Engineer: A loop tyrosine, with binder side chains gathered around it, stands out at this site on a nuclear transport factor 2 family protein from Actinomycetes.

The target sequence is: MPIAMDPRPLTPGERAVINLILANEFPGAAELRTQVGFARVVAQWAADSASVDLEVLEGAPRSPAAAGVIPVDATVVDESGSLFGEILLWATDGYLSAIEYAWYGDEPPSALPDIGLISTEARA

The starting minibinder is: PSVREQAEAALERFLRELGLEGFEEVRREFRSRRERQLARGLPAESIKKLFDNSKSTARRLAAEALAQ

Computed backbone of the complex, before any changes:
């Protein structure tokens, strides 16, 4: 069950990861980039989870093609260069709606990785 | 059994354990995740762990499918 919280701004780490993903070209990307300044974190997916729900405040443009996982692969490696996980950016009804950190290891990560450990590639 | 065979079985077990076998949208997303990980050469154990760490994703997708 998600753990609701008072809306807060994106952290610098969250913003950096989202901006890295959205720097890729795909239909509707420009609108989503504008939404970043309107985004607030409204829930964690679990206690101390790096995966969070987002709400885009009124006034941002809708991205009509955006639903589900944004078509950008974001691959995470650890400091040794071994595959550790991936970041998935979600949209619902044309608005950013979640950051998901999916990971392979035994221990849940408590923060998003440094962007130096993330490689992105547009799927579309 | 091959890594692919084990990963295929892992997906179906994952859906069954969550009661989401009838949700094609969930199956499609996790099949996509499986294929990406197989292409990266991950062993079946790591792919199984990825699924087990992603139960919240599966439930969110199922809820969205029901809302449509």

Analyst: Its second and third helices, and the loop between them, lie against the target's strands and nearby loops. The structures and the direction of every shift in binding are computed, with no measurement to confirm them. Each trial alters the best binder so far, the incumbent, and is compared with it.

Engineer: What happens with R36E and K49Y?

Analyst: R36, on helix 2, forms salt bridges with target D73 and E86, close to target R123. K49, on helix 3, lies against target Y104 and G105 and pairs with D106. Computed binding goes down sharply, and no reliable pose emerges. Glutamate probably repels the acidic partners, while tyrosine gives up a charge pair, so either could be responsible.

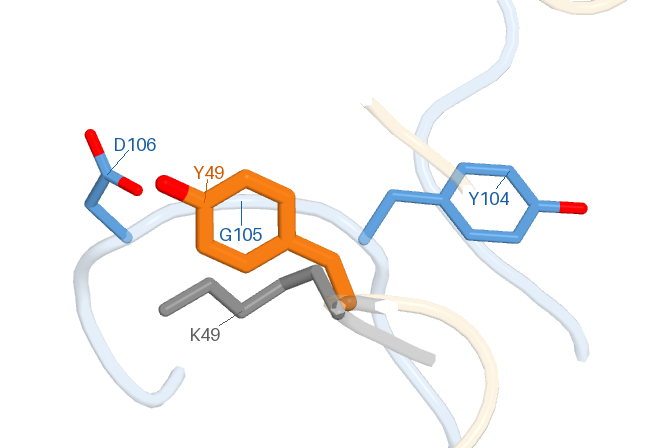
K49Y is overlaid on the earlier pose near target Y104, G105 and D106, with the old side chain gray, the new one orange and target residues blue. The close-ups each come from a single predicted structure, whose polar contacts are dashed; the text counts only contacts that most of the models share.

Engineer: How about S46I with S56H?

Analyst: These helix 3 serines only graze the target, at Y104 and W45 respectively. Predicted binding is stronger, and both changes enter the incumbent. I46 rests against target Y104 and H56 against target A46, although binder L50 loses touch with target A102. The larger side chains probably fill space that serine leaves open, but their contributions cannot be separated.

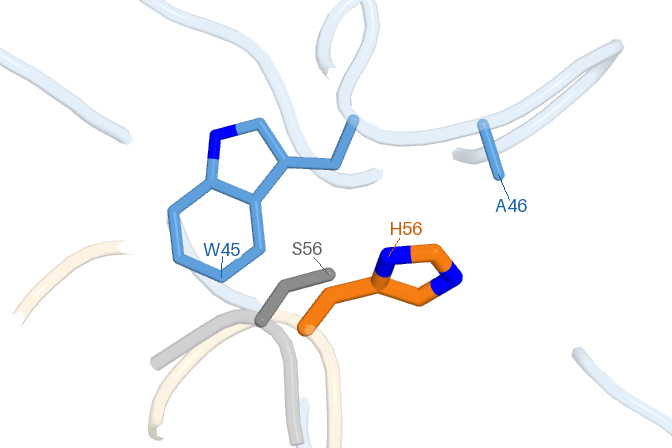
S56H is shown with target W45 and A46.

Engineer: And K49Y together with R60L?

Analyst: K49 meets target Y104, G105 and D106, while R60, on helix 3, leans on target W45 and forms a salt bridge with D53. The variant ranks far lower and cannot be placed with confidence. Removing positive charges opposite the target's aspartates is a likely cause.

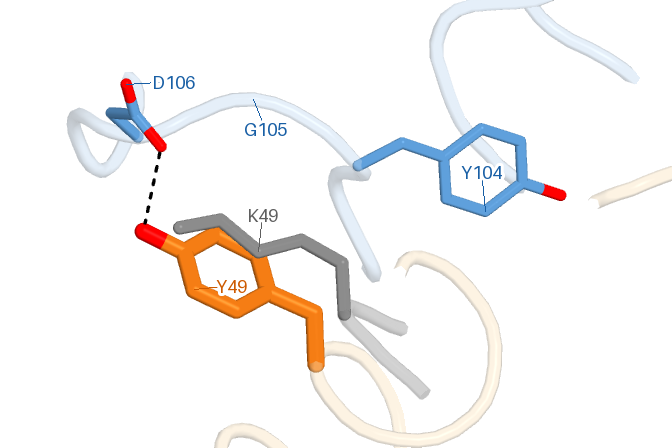
K49Y is shown with target Y104, G105 and D106.

Engineer: What does S54K do alone?

Analyst: S54, on helix 3, just brushes target A102. Predicted affinity falls steeply. There is no dependable pose to inspect, but a long, charged lysine may not fit where the helix approaches the target's strand.

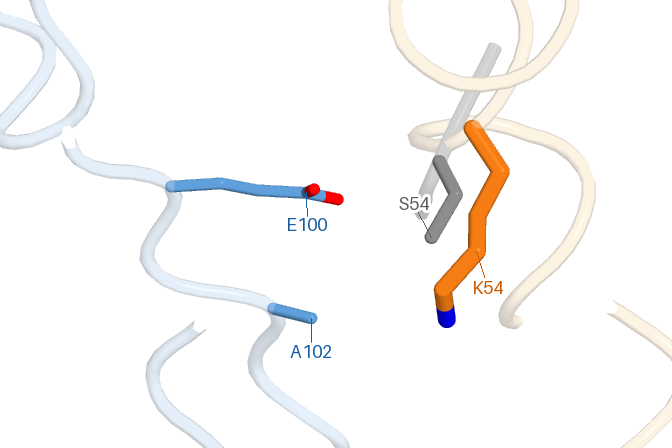
S54K appears beside target E100 and A102.

Engineer: Suppose the changes are H56E and R60M.

Analyst: H56 touches target A46, and R60 engages target W45 and D53. Predicted binding is weaker, so the incumbent stays. E56 hydrogen-bonds to the backbone of target M1, and M60 lies against target P2 and W45. Methionine preserves nonpolar contact, but the new interactions may not repay the lost salt bridge to D53.

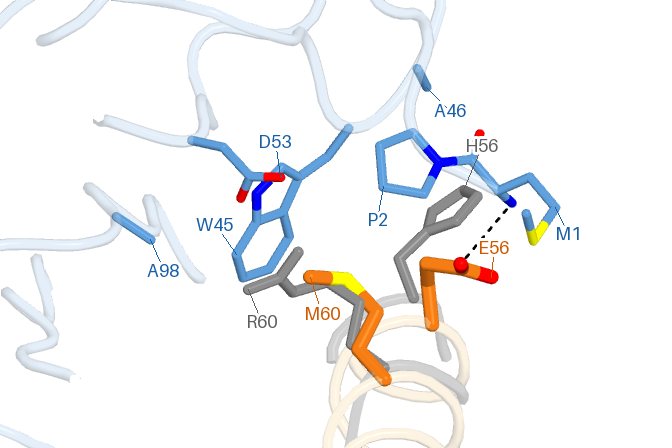
R60M and H56E are shown among target M1, P2, W45, A46, D53 and A98.

Engineer: How does I46V fare?

Analyst: I46 sits against the ring of target Y104. The change is predicted to be harmless, ranking about level, and the incumbent keeps isoleucine. Valine reaches the same tyrosine, which suggests that either branched side chain covers it adequately.

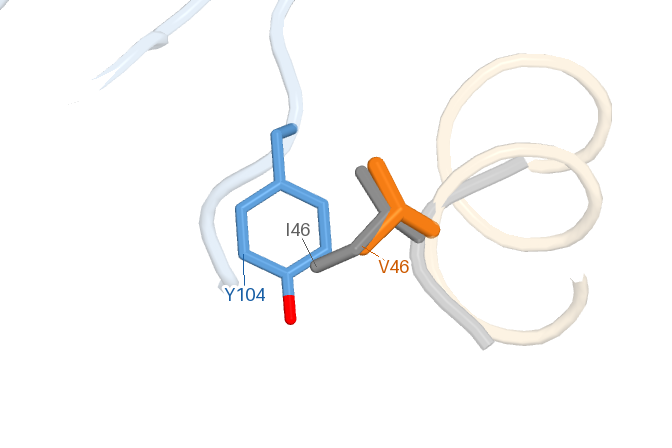
I46V appears next to target Y104.

Engineer: What about T57S and E64L?

Analyst: On helix 3, T57 touches and hydrogen-bonds to target E100, whereas E64 has no lasting contact. Computed binding goes up substantially, and both changes carry forward. S57 keeps the hydrogen bond and meets target W45, L64 skims target T92, and binder R60 gains a hydrogen bond to the backbone of target S97. Dropping a methyl group may let the helix settle, or removing a negative charge may suit this acidic surface. The trial isolates neither effect.

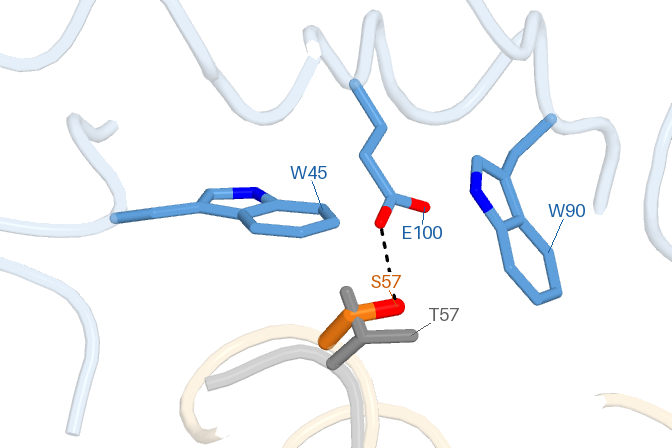
T57S is shown with target W45, W90 and E100.

Engineer: Where does R36L with L50Q land?

Analyst: R36 pairs with target D73 and E86, and L50, on helix 3, lies against target W103 and Y104. The combination ranks far lower, with no trustworthy pose. Leucine cannot replace arginine's salt bridges, which is a plausible cause, though the glutamine may also contribute.

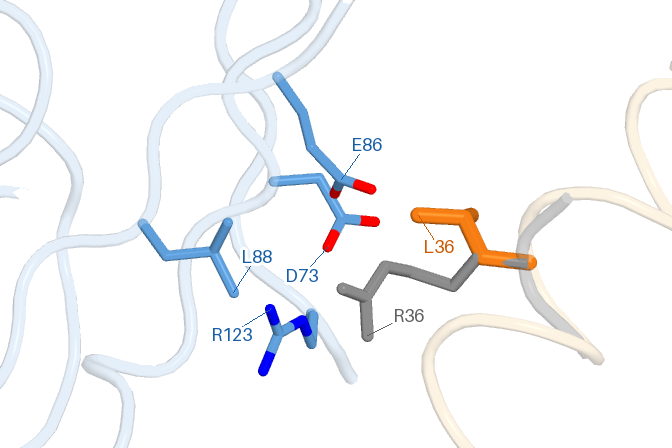
R36L is overlaid on the earlier pose near target D73, E86, L88 and R123.

Engineer: And L50S by itself?

Analyst: That replaces the same leucine beside target W103 and Y104. Predicted affinity rises greatly, making this the incumbent. S50 touches only Y104. Binder R40 gains packing against target T75 but loses its salt bridge to E86, binder K49 settles against target D106, and binder H56 trades target A46 for P2. A smaller residue may let the binder seat differently, though these mixed shifts do not clearly explain so large a gain.

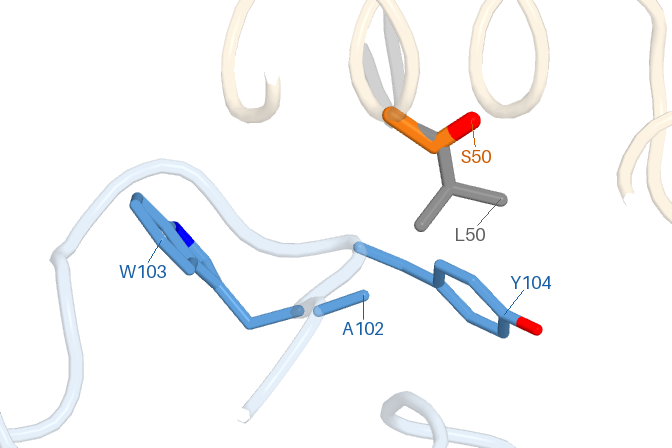
L50S is shown with target A102, W103 and Y104.

Engineer: What follows from R33V and R60Q?

Analyst: R33, on helix 2, rests on target L88 and pairs with E100. R60 contacts target W45 and D53 and hydrogen-bonds to S97. Together the changes are predicted to be very harmful, and the binder's placement becomes uncertain. Neither replacement is charged, so lost attraction to E100 and D53 probably matters.

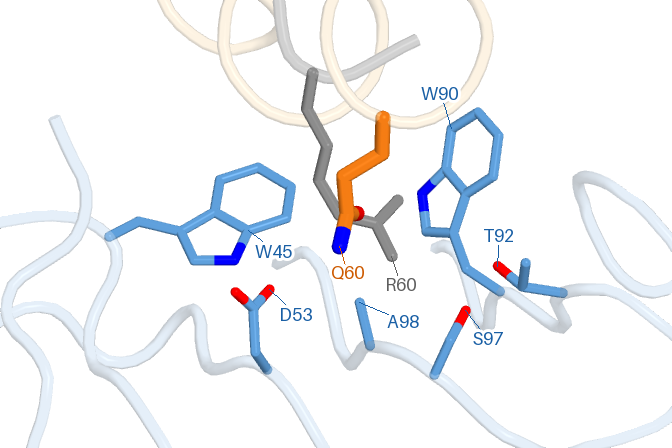
R60Q appears among target W45, D53, W90, T92, S97 and A98.

Engineer: How do S32E and H56G compare with the incumbent?

Analyst: S32, on helix 2, makes no persistent contact, while H56 sits against target P2 and W45. Predicted binding is much weaker. Neither new residue holds a contact, and binder R60 loses a hydrogen bond to target S97, although binder E29 reaches target W90. Glycine removes packing and may loosen the helix, but the added negative charge could also hurt.

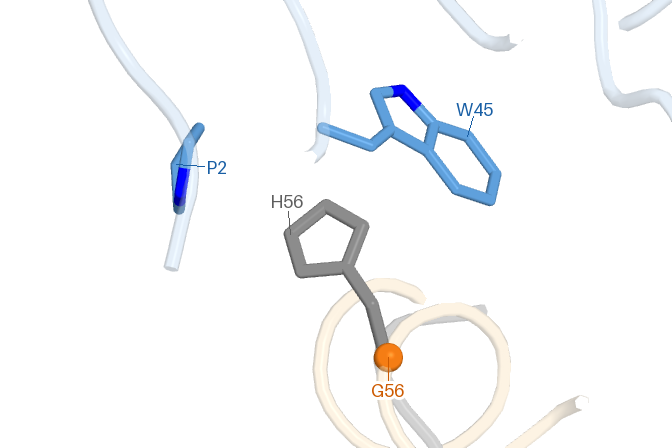
H56G is shown with target P2 and W45.

Engineer: What about L42K with I46L?

Analyst: L42, in the binder's loop, touches target L83 and Y104, and I46 shares that tyrosine. Computed binding goes down a long way. K42 stays against L83 and hydrogen-bonds to its backbone, while L46 moves to target G105 and D106, so neither covers Y104. Despite some new contacts elsewhere, binder R36 loses its salt bridge to target D73, and binder R40 its hydrogen bond to target T75. Disturbing the nonpolar cluster seems to displace helix 2 as well.

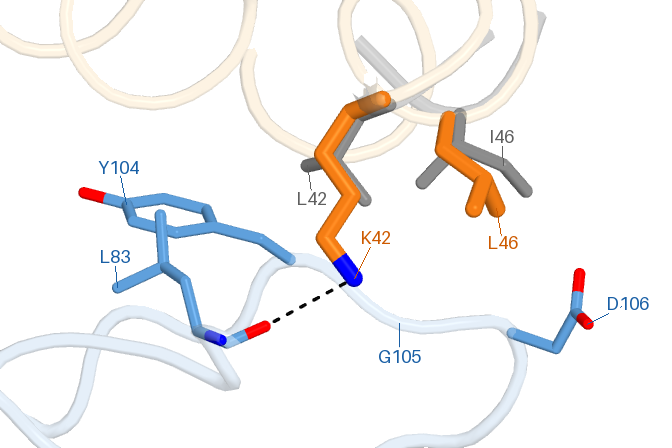
L42K and I46L are shown near target L83, Y104, G105 and D106, with the old binder overlaid on the new pose.

Engineer: And R40S plus L61M?

Analyst: R40, on helix 2, lies along target T75 and L83 and hydrogen-bonds to T75. L61, on helix 3, touches target W90. This variant ranks lower. M61 still meets W90, but S40 keeps only L83. Binder R36 also loses target D73, and binder L42 loses L83, though binder I46 and K49 add contacts with the target's loop. Serine's short reach is a plausible cause, without ruling out the methionine.

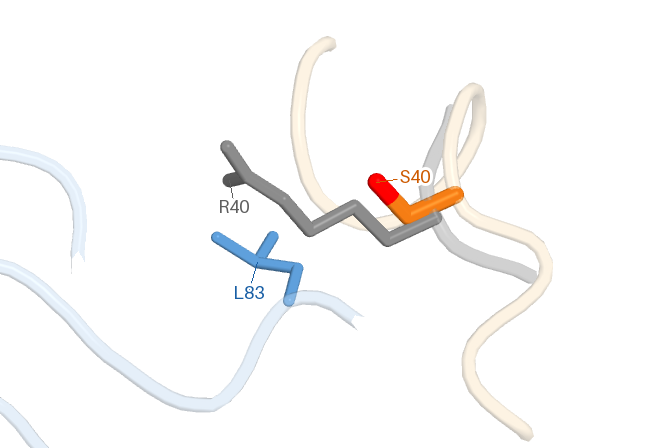
R40S is shown beside target L83, with the old binder overlaid on the new pose.

Engineer: What do K49E and R60V do?

Analyst: K49 lies against target G105 and pairs with D106, while R60 engages target W45, D53 and S97. Predicted affinity falls sharply. E49 puts a negative charge beside D106, and V60 has no stable contact. Repulsion at one position probably compounds lost attraction at the other.

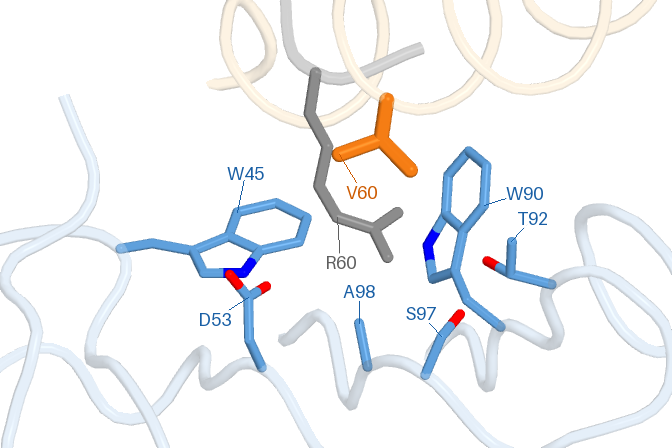
R60V appears among target W45, D53, W90, T92, S97 and A98.

Engineer: How does R40Y fare alone?

Analyst: The arginine spans target L83 and T75, hydrogen-bonding to the latter. The change is predicted to be strongly harmful. Y40 retains L83 but not T75, and binder K49 no longer nestles against target G105 and D106, although binder E29 meets target V69. A rigid ring apparently cannot mimic arginine's flexible stem and polar tip.

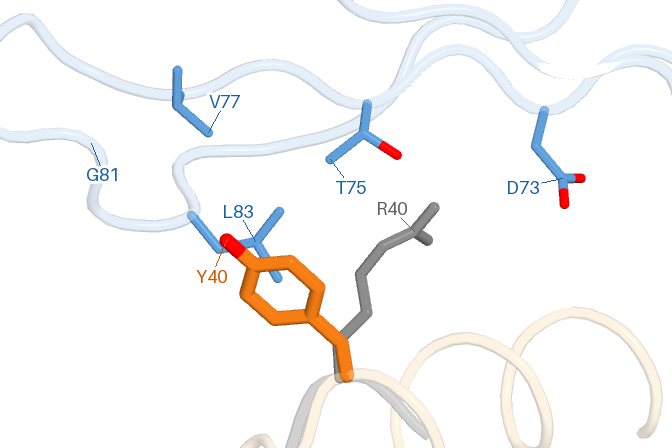
R40Y is shown with target D73, T75, V77, G81 and L83.

Engineer: And R36Q with R60I?

Analyst: R36 pairs with target D73 and E86, and R60 with target D53, alongside its contacts to W45 and S97. Predicted binding is far weaker, and no convincing pose results. Neutral replacements presumably leave acidic groups on separate parts of the site without partners.

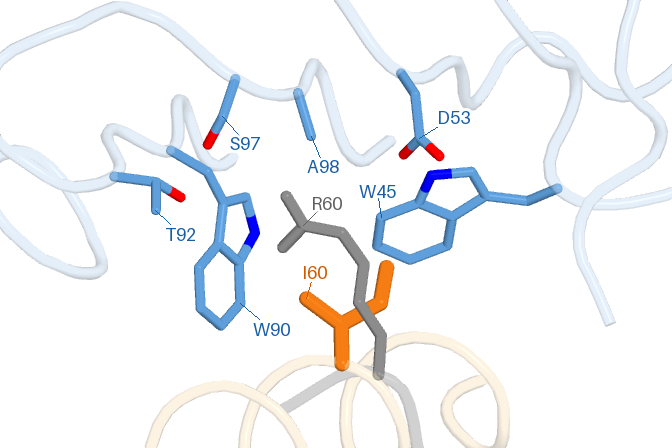
R60I appears among target W45, D53, W90, T92, S97 and A98.

Engineer: Which design is best overall?

Analyst: The incumbent carrying S46I, L50S, S56H, T57S and E64L. It ranks far higher than the start, and its interface is predicted with confidence.

Its sequence is: PSVREQAEAALERFLRELGLEGFEEVRREFRSRRERQLARGLPAEIIKKSFDNSKHSARRLAALALAQ

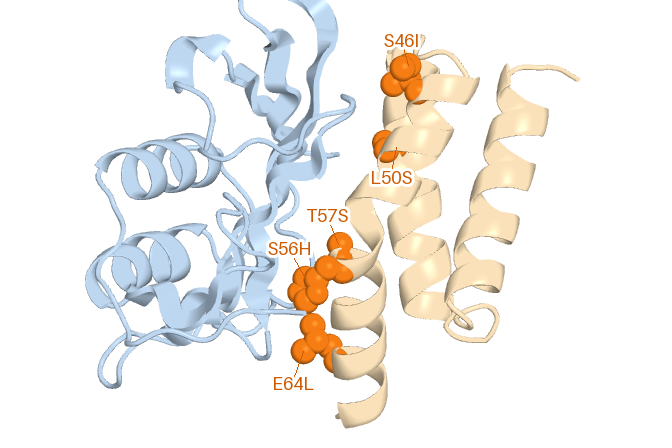
The whole final complex shows the target in pale blue and the binder in pale orange, with side chains that differ from the start as orange spheres.

Engineer: So what does this target want from a binder?

Analyst: The predictions favor positive side chains facing its acids: binder R33 at target E100, R36 at D73 and E86, K49 at D106, and R60 at D53. That evidence comes from paired changes, so their individual worth is uncertain. Arginine is also favored at binder position 40, where it reaches target T75 and L83.

Around target Y104, they favor nonpolar packing from binder L42 and either isoleucine or valine at 46. Along helix 3, they prefer small serines at 50 and 54, with H56 against target P2 and W45. Binder S57, favored together with L64, offers a hydroxyl to target E100. Binder N53 hydrogen-bonds to the target backbone at W103 and G105, and binder L61 covers target W90, though no trial isolates either.

The predictions argue against neutralizing or reversing the positive charges, and against lysine at 54 or tyrosine at 40. With less certainty about the individual cause, they also disfavor lysine at 42 and glycine at 56.